A nanobody against a Granulicella sibirica FMN-binding protein

The target was the pyridoxamine 5'-phosphate oxidase-related, FMN-binding protein of Granulicella sibirica.

Target sequence: MPHLVTLLPDGTPRTSPAWFSYDGEFLKFTATTSHIVYTTIATNPHVAVSIADPQYGMRYLEIRGVIEKIEPDPEATLLYAVGKKHNYEFAPQAVLPAPRVILWMRPTATTSFNGSK

Starting nanobody, numbered sequentially along the chain: EVQLVESGGGLVQAGGSLRLSCVASGITVSTSSLAWYRQPPGNERDWVATIIRSYISYADSVKGRFTVSRDNAKNTLYLQMNSLEPEDTATYYCWDLRHFIWGQGTLVTVSS

The predicted pose of the binder on its target:
């Protein structure tokens, strides 16, 4: 389960679980305009992602980057695509109270730890 | 009420330049998070640029040719477009990311 880190307006970090799709250049996250992820990146676009190995939790990849593109997704296409990839059924878009977007993260740096000790 | 009004579009020859303006009311451009999008005729809207605080990002197709700037005294966001190509022909929109408000657009036509 990936965890996304964003910065509140006062610089305080926040983290939450977030699935994404990766196209070879960008990590893409789904959010609504009411989610704190969206409101934090609209103030500071620097983000980080931590991805732990599900079988060995000390093995991980960290990706740091910047949200460059914010794309309207009124049909919630990414939400349902990542849900399907992970065998999860999200509620129909018609019940969501706020507009949905795709957040396009460009990676700028990585750190990995293979768990050797 | 947040409103965005784009202007400055028109007909220009390839290789030419235009500066688009997005005049805002109900928000302060200097502290707002804004984007430029464009819609080529018969196509979907394409991302052009994003400005959040001091961070400005551009689509690969416009890097080095287009520049975003703010004029705080006029509460205006600019898009300076240089070395224009026929493929830049589109209706250009500015977008307030926080309030999810779009302007009505301004048409740019680049002739070969």
């Amino acid at each position: 389960m990936p965890h996304l880190v964003t910065l509140l307006p006062d610089g305080t970090p926040r983290t939450s679980p977030a699935w994404f799709s990766y196209d070879g250049e960008f990590l893409k996250f789904t959010a609504t305009t009411s989610h704190i992820v969206y409101t934090t990146i609209a103030t500071n676009p620097h983000v980080a992602v931590s991805i732990a190995d599900p079988q060995y939790g000390m093995r991980y990849l960290e990706i740091r980057g910047v949200i460059e593109k914010i794309e309207p997704d009124p049909e919630a296409t990414l939400l349902y695509a990542v849900g399907k990839k992970h065998n999860y059924e999200f509620a129909p878009q018609a019940v969501l109270p706020a507009p949905r977007v795709i957040l396009w993260m460009r990676p700028t740096a990585t750190t990995s730890f293979n768990g050797s000790k | 009420e947040v409103q965005l009004v784009e202007s400055g579009g028109g007909l220009v020859q390839a290789g030419g330049s235009l500066r688009l303006s997005c005049v805002a009311s109900g928000i302060t451009v200097s502290t707002s998070s804004l984007a430029w999008y464009r819609q080529p005729p018969g196509n979907e809207r394409d991302w052009v640029a994003t400005i959040i605080r001091s961070y400005i990002s551009y689509a690969d197709s416009v890097k080095g040719r287009f520049t975003v700037s703010r004029d705080n005294a006029k509460n205006t966001l600019y898009l300076q477009m240089n070395s224009l190509e026929p493929e830049d022909t589109a209706t250009y929109y500015c977008w307030d990311l926080r309030h999810f408000i779009w302007g009505q657009g301004t048409l740019v036509t680049v002739s070969s």

All structures were predicted, and every outcome was computed from them rather than measured.

The first variant carried Tyr55Trp in CDR2, where the tyrosine lay against the target's Pro45 and His46. Predicted affinity fell, and the starting design remained the incumbent. Tryptophan reached the same residues, so its larger ring apparently added bulk without finding new surface.

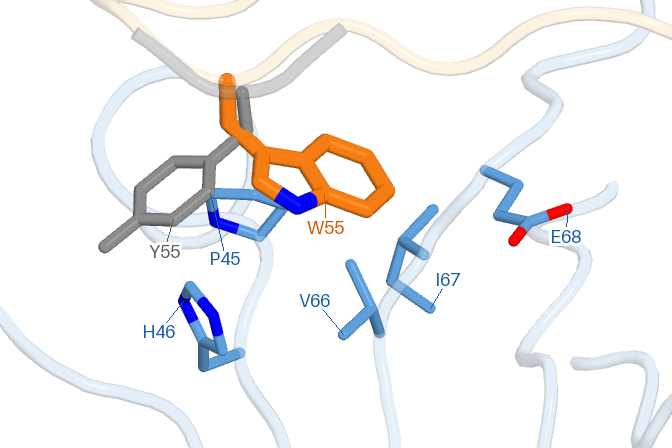
Tyr55Trp near target Pro45 and His46, with the old side chain gray, the new one orange and target residues blue. In every panel, a dashed line is a polar contact in that particular model; only those that persist from model to model count as bonds in the text.

Trp95Phe altered a CDR3 residue that rested on the target's Ile70 and Pro72. The calculation strongly disfavored it. No reliable binding arrangement emerged, suggesting that a single aromatic ring could not replace the broad indole on this nonpolar patch.

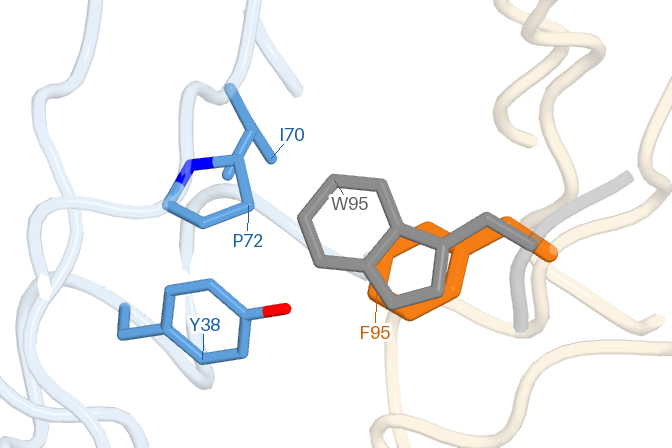
Trp95Phe with target Tyr38, Ile70 and Pro72.

Tyr55Asn was then combined with Leu97Val. The tyrosine met target Pro45 and His46, while the CDR3 leucine touched target Ile70 and hydrogen-bonded through its backbone to target Tyr38. Predicted affinity rose, and this variant became the incumbent. Asn55 retained only Pro45, and Val97 nestled against Tyr38 and Ile70. Elsewhere, the binder's Arg98 gained a backbone hydrogen bond to target Thr33, and its Ile52 left target Thr43. The shorter valine may have let CDR3 settle differently, but neither mutation could be credited alone.

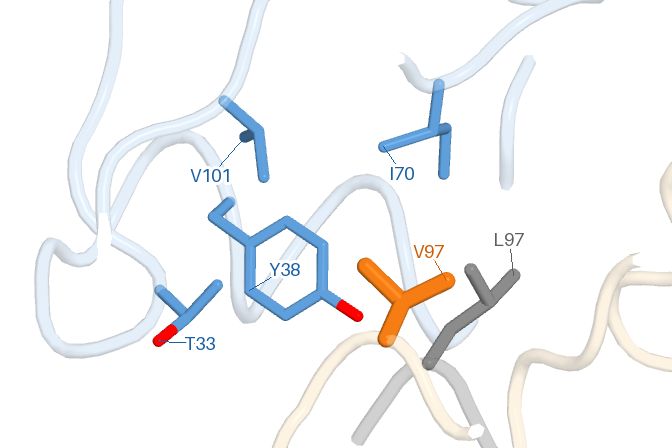
Leu97Val with target Thr33, Tyr38, Ile70 and Val101.

Asn55Gly removed the side chain lying against target Pro45. It came out behind in the prediction. Glycine made no lasting contact, although the binder's Ser54 gained a hydrogen bond to the backbone of target Thr43. Lost contact with the proline, or a more flexible loop, could account for the decline.

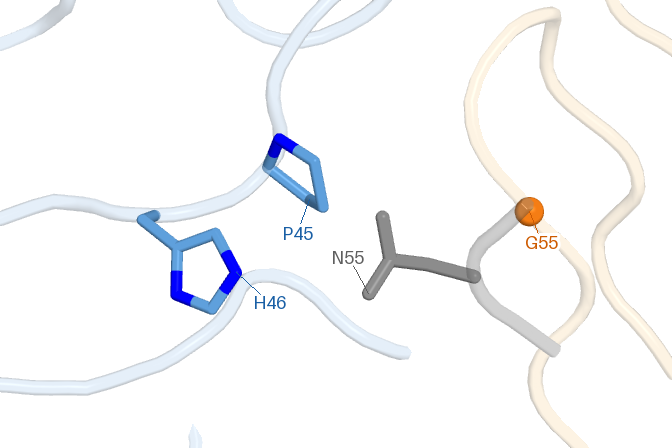
Asn55Gly beside target Pro45 and His46.

The next variant joined Val97Leu to Phe100Val in CDR3. The valine had touched target Tyr38 and Ile70, and the phenylalanine target Pro72, Pro99 and Val101. Predicted affinity was lower. Leu97 resumed its earlier contacts, and Val100 reached only target Thr33. The binder's Arg98 lost its backbone bond, and its Ile52 shifted from target Ala42 to Thr43. This partial return to the starting arrangement was consistent with a preference for valine at 97, though the mutation at 100 may have contributed.

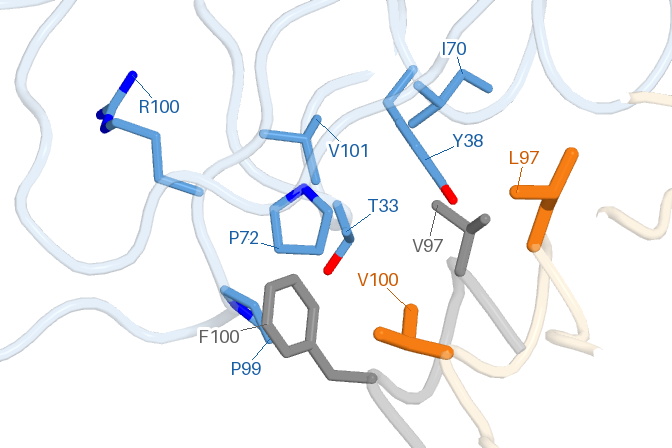
Phe100Val and Val97Leu with target Thr33, Tyr38, Ile70, Pro72, Pro99 and Val101.

Thr50Val was paired with Phe100Leu. The CDR2 threonine hydrogen-bonded to the backbone of target Glu68 and touched Ile70, while the phenylalanine covered target Pro72, Pro99 and Val101. The pair was predicted to be severely damaging, and the complex could not be modelled with confidence. Valine resembles threonine but lacks its hydroxyl, making the loss of that bond a plausible, if unisolated, cause.

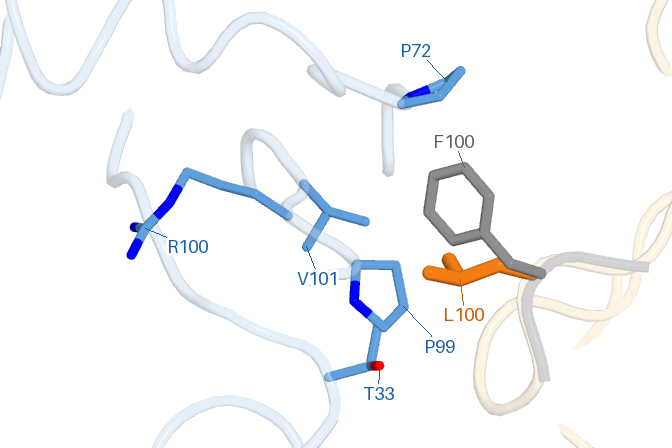
Phe100Leu, laid onto the earlier design's pose, near target Pro72, Pro99 and Val101.

Phe100Asn, made alone, put a small amide in place of the ring that contacted target Pro72, Pro99 and Val101. The calculation favored it, and it was carried forward as the incumbent. Asparagine touched only Pro99, so the contacts did not explain the gain. Evidently this position did not need a large hydrophobic group.

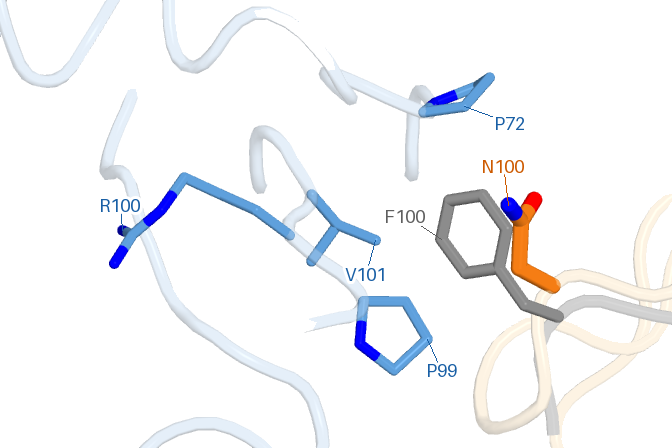
Phe100Asn with target Pro72, Pro99 and Val101.

Val97Arg and Arg98Trp enlarged neighboring CDR3 residues, the first lying against target Tyr38 and Ile70, the second bonded through its backbone to target Thr33. Predicted affinity fell steeply, and the binder's placement became uncertain. A long, charged arginine probably suited the valine's nonpolar site poorly, although the tryptophan could also have interfered.

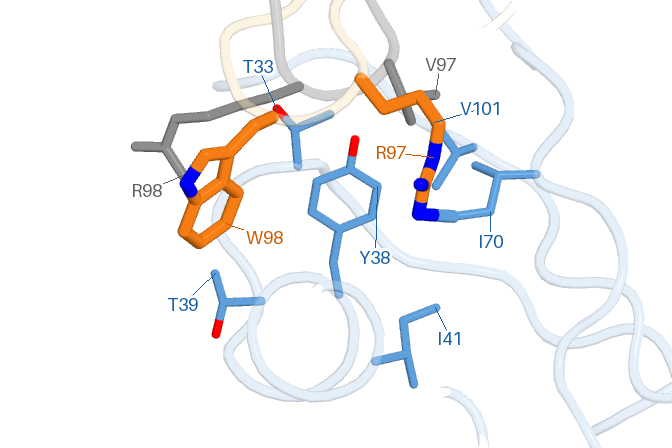
Val97Arg and Arg98Trp near target Thr33, Tyr38 and Ile70.

Ser57Asn was tested together with Trp95Phe. The CDR2 serine sat against target Glu68, and the tryptophan now spanned target Ile70, Glu71, Pro72 and Val101. This variant came out far behind in the prediction, without a dependable pose. Trp95Phe had behaved that way by itself, so little could be inferred about Asn57.

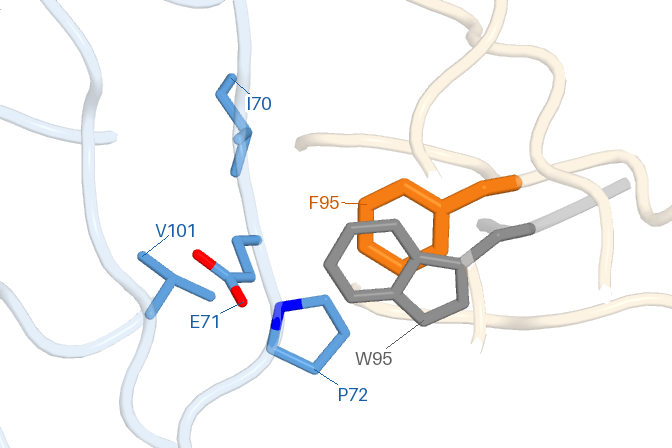
Trp95Phe with target Ile70, Glu71, Pro72 and Val101.

Ser33Val changed a CDR1 residue that had initially hydrogen-bonded to the backbone of target Ala42 but now only grazed it and Tyr38. The mutation was predicted to be advantageous and passed into the new incumbent. Valine made nonpolar contact with Ala42 on the target's helix. With the hydroxyl no longer holding its bond, methyl groups probably made better use of the space.

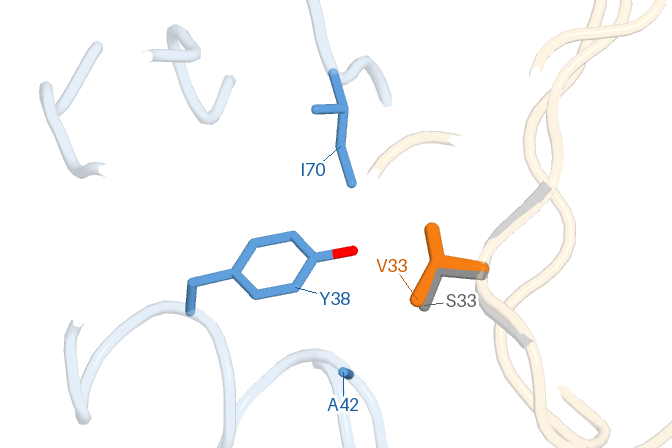
Ser33Val facing target Tyr38, Ala42 and Ile70.

Trp95Tyr and Arg98Lys came next. The tryptophan covered target Ile70, Glu71, Pro72 and Val101, and the arginine's backbone bonded to target Thr33. Predicted affinity was lower. Lys98 preserved the bond, whereas Tyr95 held on to Pro72 alone. The reduced coverage at 95 was the likelier cause, in keeping with the phenylalanine result.

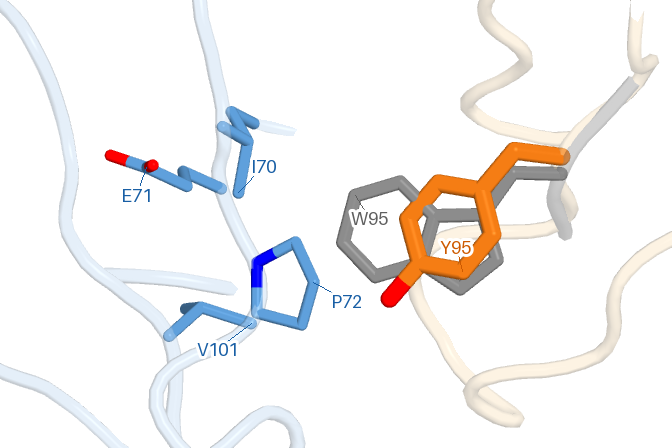
Trp95Tyr with target Ile70, Glu71, Pro72 and Val101.

Arg98His changed only the residue whose backbone bonded to target Thr33. It was predicted to be tolerated, with no clear gain, and the incumbent stood. Histidine kept the bond and also leaned against Thr33. An interaction made by the main chain can survive quite different side chains, which probably explained the indifference.

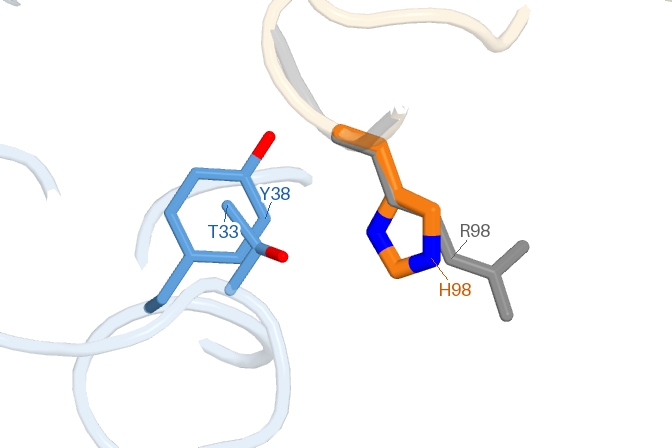
Arg98His beside target Thr33 and Tyr38.

Ile52Ser replaced a CDR2 side chain seated against target Ile41, Ala42 and Pro45. The calculation disfavored it. Serine scarcely reached Ala42 and Pro45, and a new hydrogen bond from the binder's Ser54 to the backbone of target Thr43 did not compensate. The small polar group presumably left this hydrophobic surface poorly covered.

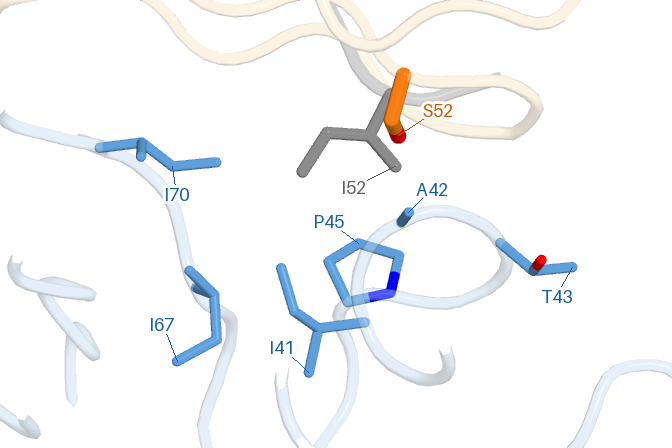
Ile52Ser with target Ile41, Ala42, Thr43 and Pro45.

Ser57Leu enlarged the residue next to target Glu68. Predicted affinity dropped sharply. Leucine still touched Glu68, so the contacts alone did not account for the loss. A bulky hydrocarbon may have crowded the glutamate or screened its charge from water.

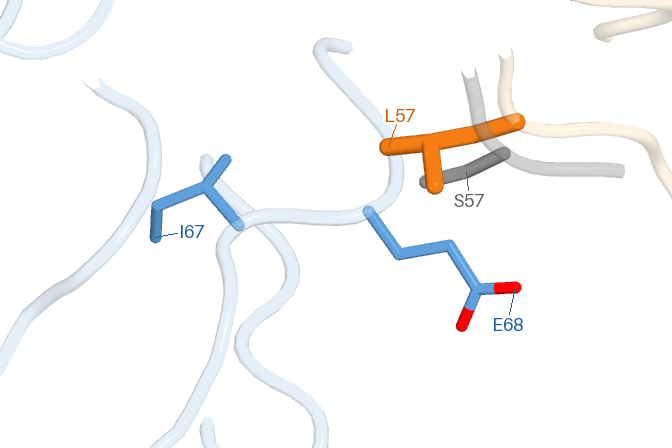
Ser57Leu beside target Ile67 and Glu68.

Thr50Ile revisited the residue that bonded to the backbone of target Glu68 and touched Ile70. It came out behind in the prediction. Isoleucine kept the Ile70 contact but could not form the hydrogen bond, the likely source of the penalty. The binder's Ile52 also lost target Ile41, and its framework Asp60 lost a salt bridge to target Arg106.

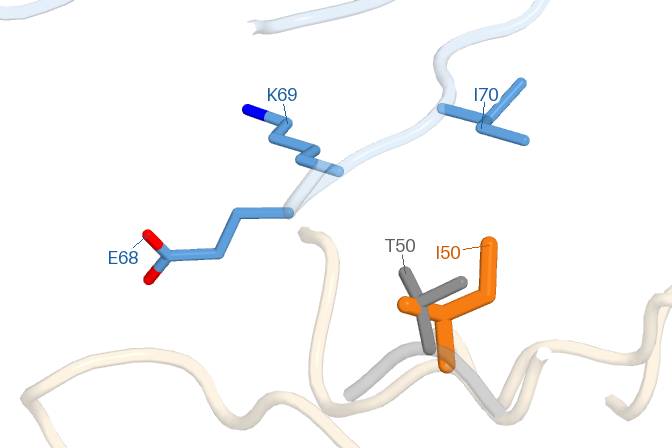
Thr50Ile along target Glu68, Lys69 and Ile70.

Asn55Ser and Arg98Leu together changed the residue against target Pro45 and the one bonded to target Thr33. Predicted affinity was essentially unchanged, and neither was adopted. Ser55 still met Pro45, and Leu98 maintained the backbone bond. A small side chain seemed sufficient at 55, and a positive charge seemed unnecessary at 98.

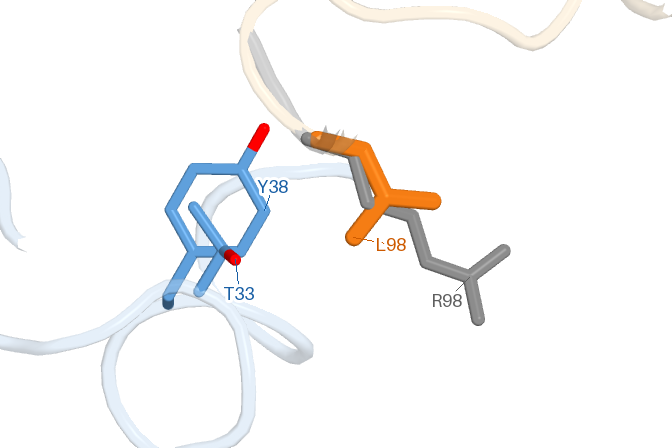
Arg98Leu beside target Thr33 and Tyr38.

Thr50Ala trimmed away both the hydroxyl that bonded to target Glu68 and the methyl group of a side chain touching Ile70. It was predicted to be highly damaging. Alanine only brushed Glu68, and the salt bridge between binder Asp60 and target Arg106 disappeared again. Since isoleucine had cost less, both the hydrogen bond and the nonpolar contact probably mattered.

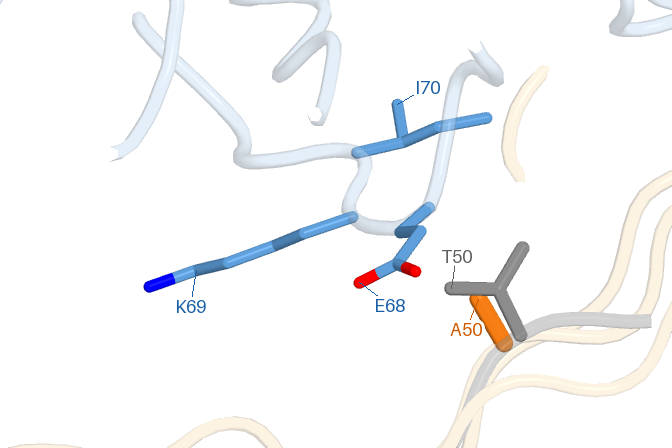
Thr50Ala along target Glu68, Lys69 and Ile70.

Arg53Lys exchanged basic residues at a CDR2 position touching target Thr43. The calculation found little difference, and the incumbent was retained. Lysine made the same contact, suggesting that it did not depend on arginine's guanidinium group.

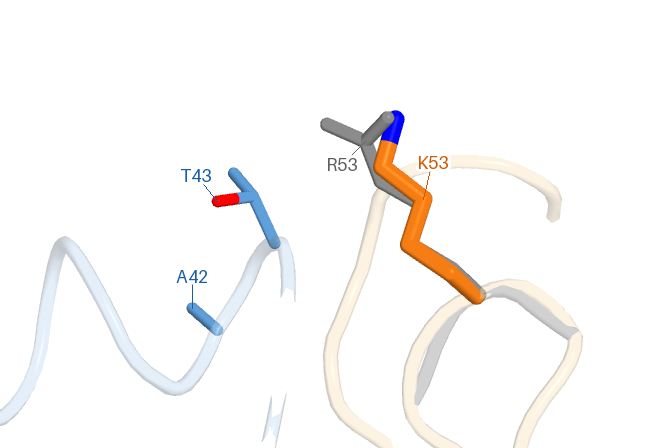
Arg53Lys near target Ala42 and Thr43.

Ile52Leu was combined with Val97Asp. The isoleucine adjoined target Ile41, Ala42 and Pro45, and the valine target Tyr38 and Ile70. Predicted affinity was much lower, and no convincing complex was obtained. Placing a carboxylate against nonpolar surface is usually costly, which pointed to Asp97, though leucine's different branching could not be cleared.

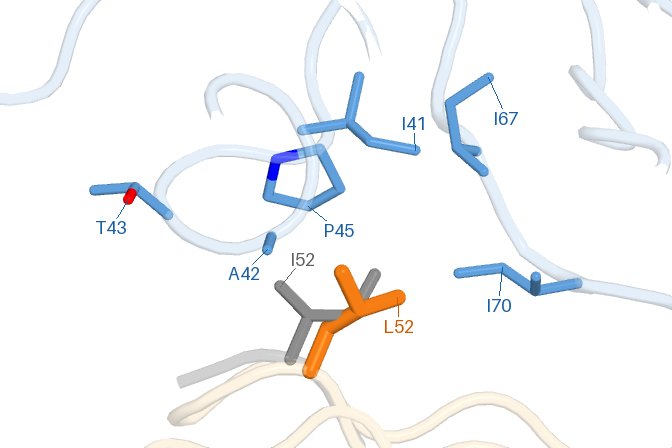
Ile52Leu with target Ile41, Ala42, Thr43 and Pro45.

The best design overall was the incumbent established by Ser33Val, which also carried Tyr55Asn, Leu97Val and Phe100Asn. Its interface was modelled with confidence, and the calculation favored it over the starting nanobody by a wide margin.

Final sequence: EVQLVESGGGLVQAGGSLRLSCVASGITVSTSVLAWYRQPPGNERDWVATIIRSNISYADSVKGRFTVSRDNAKNTLYLQMNSLEPEDTATYYCWDVRHNIWGQGTLVTVSS

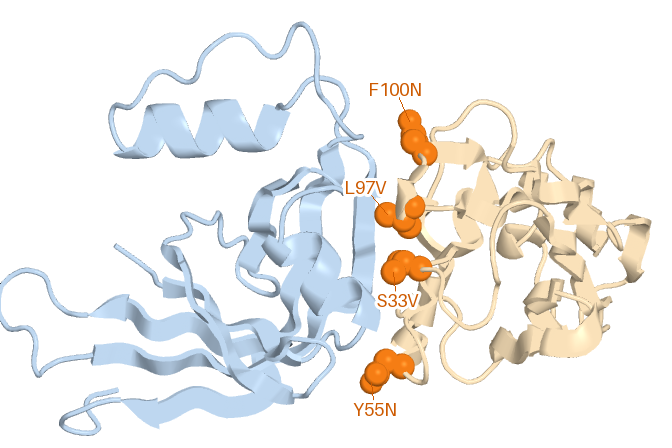
The final complex, with the target pale blue, the binder pale orange and the side chains that differ from the start as orange spheres.

For this target, the predictions favored a binder that covered the strand from Glu68 to Pro72 and the helix from Tyr38 to Thr43. On the strand, they preferred the broad ring of binder Trp95 over target Ile70 and Pro72, and binder Thr50 for its combination of hydrogen bonding and nonpolar contact. The framework supplied Tyr37, bonded to the backbone of target Ile70, Trp47 against target Glu68 and Lys69, and Asp60 paired with target Arg106, although none was varied. Along the helix, they favored branched hydrophobic residues in the binder: Val33, Ile52 and, less certainly, Val97.

Small polar side chains suited the binder in the predictions, with asparagine or serine at 55, serine at 57 and asparagine at 100. Position 98 accepted several side chains while its backbone engaged target Thr33, and 53 accepted either arginine or lysine. The calculations argued against smaller rings at 95, loss of the hydroxyl at 50, serine at 52, glycine or tryptophan at 55 and leucine at 57. Charge at 97 also appeared best avoided, though it was tested only alongside other mutations.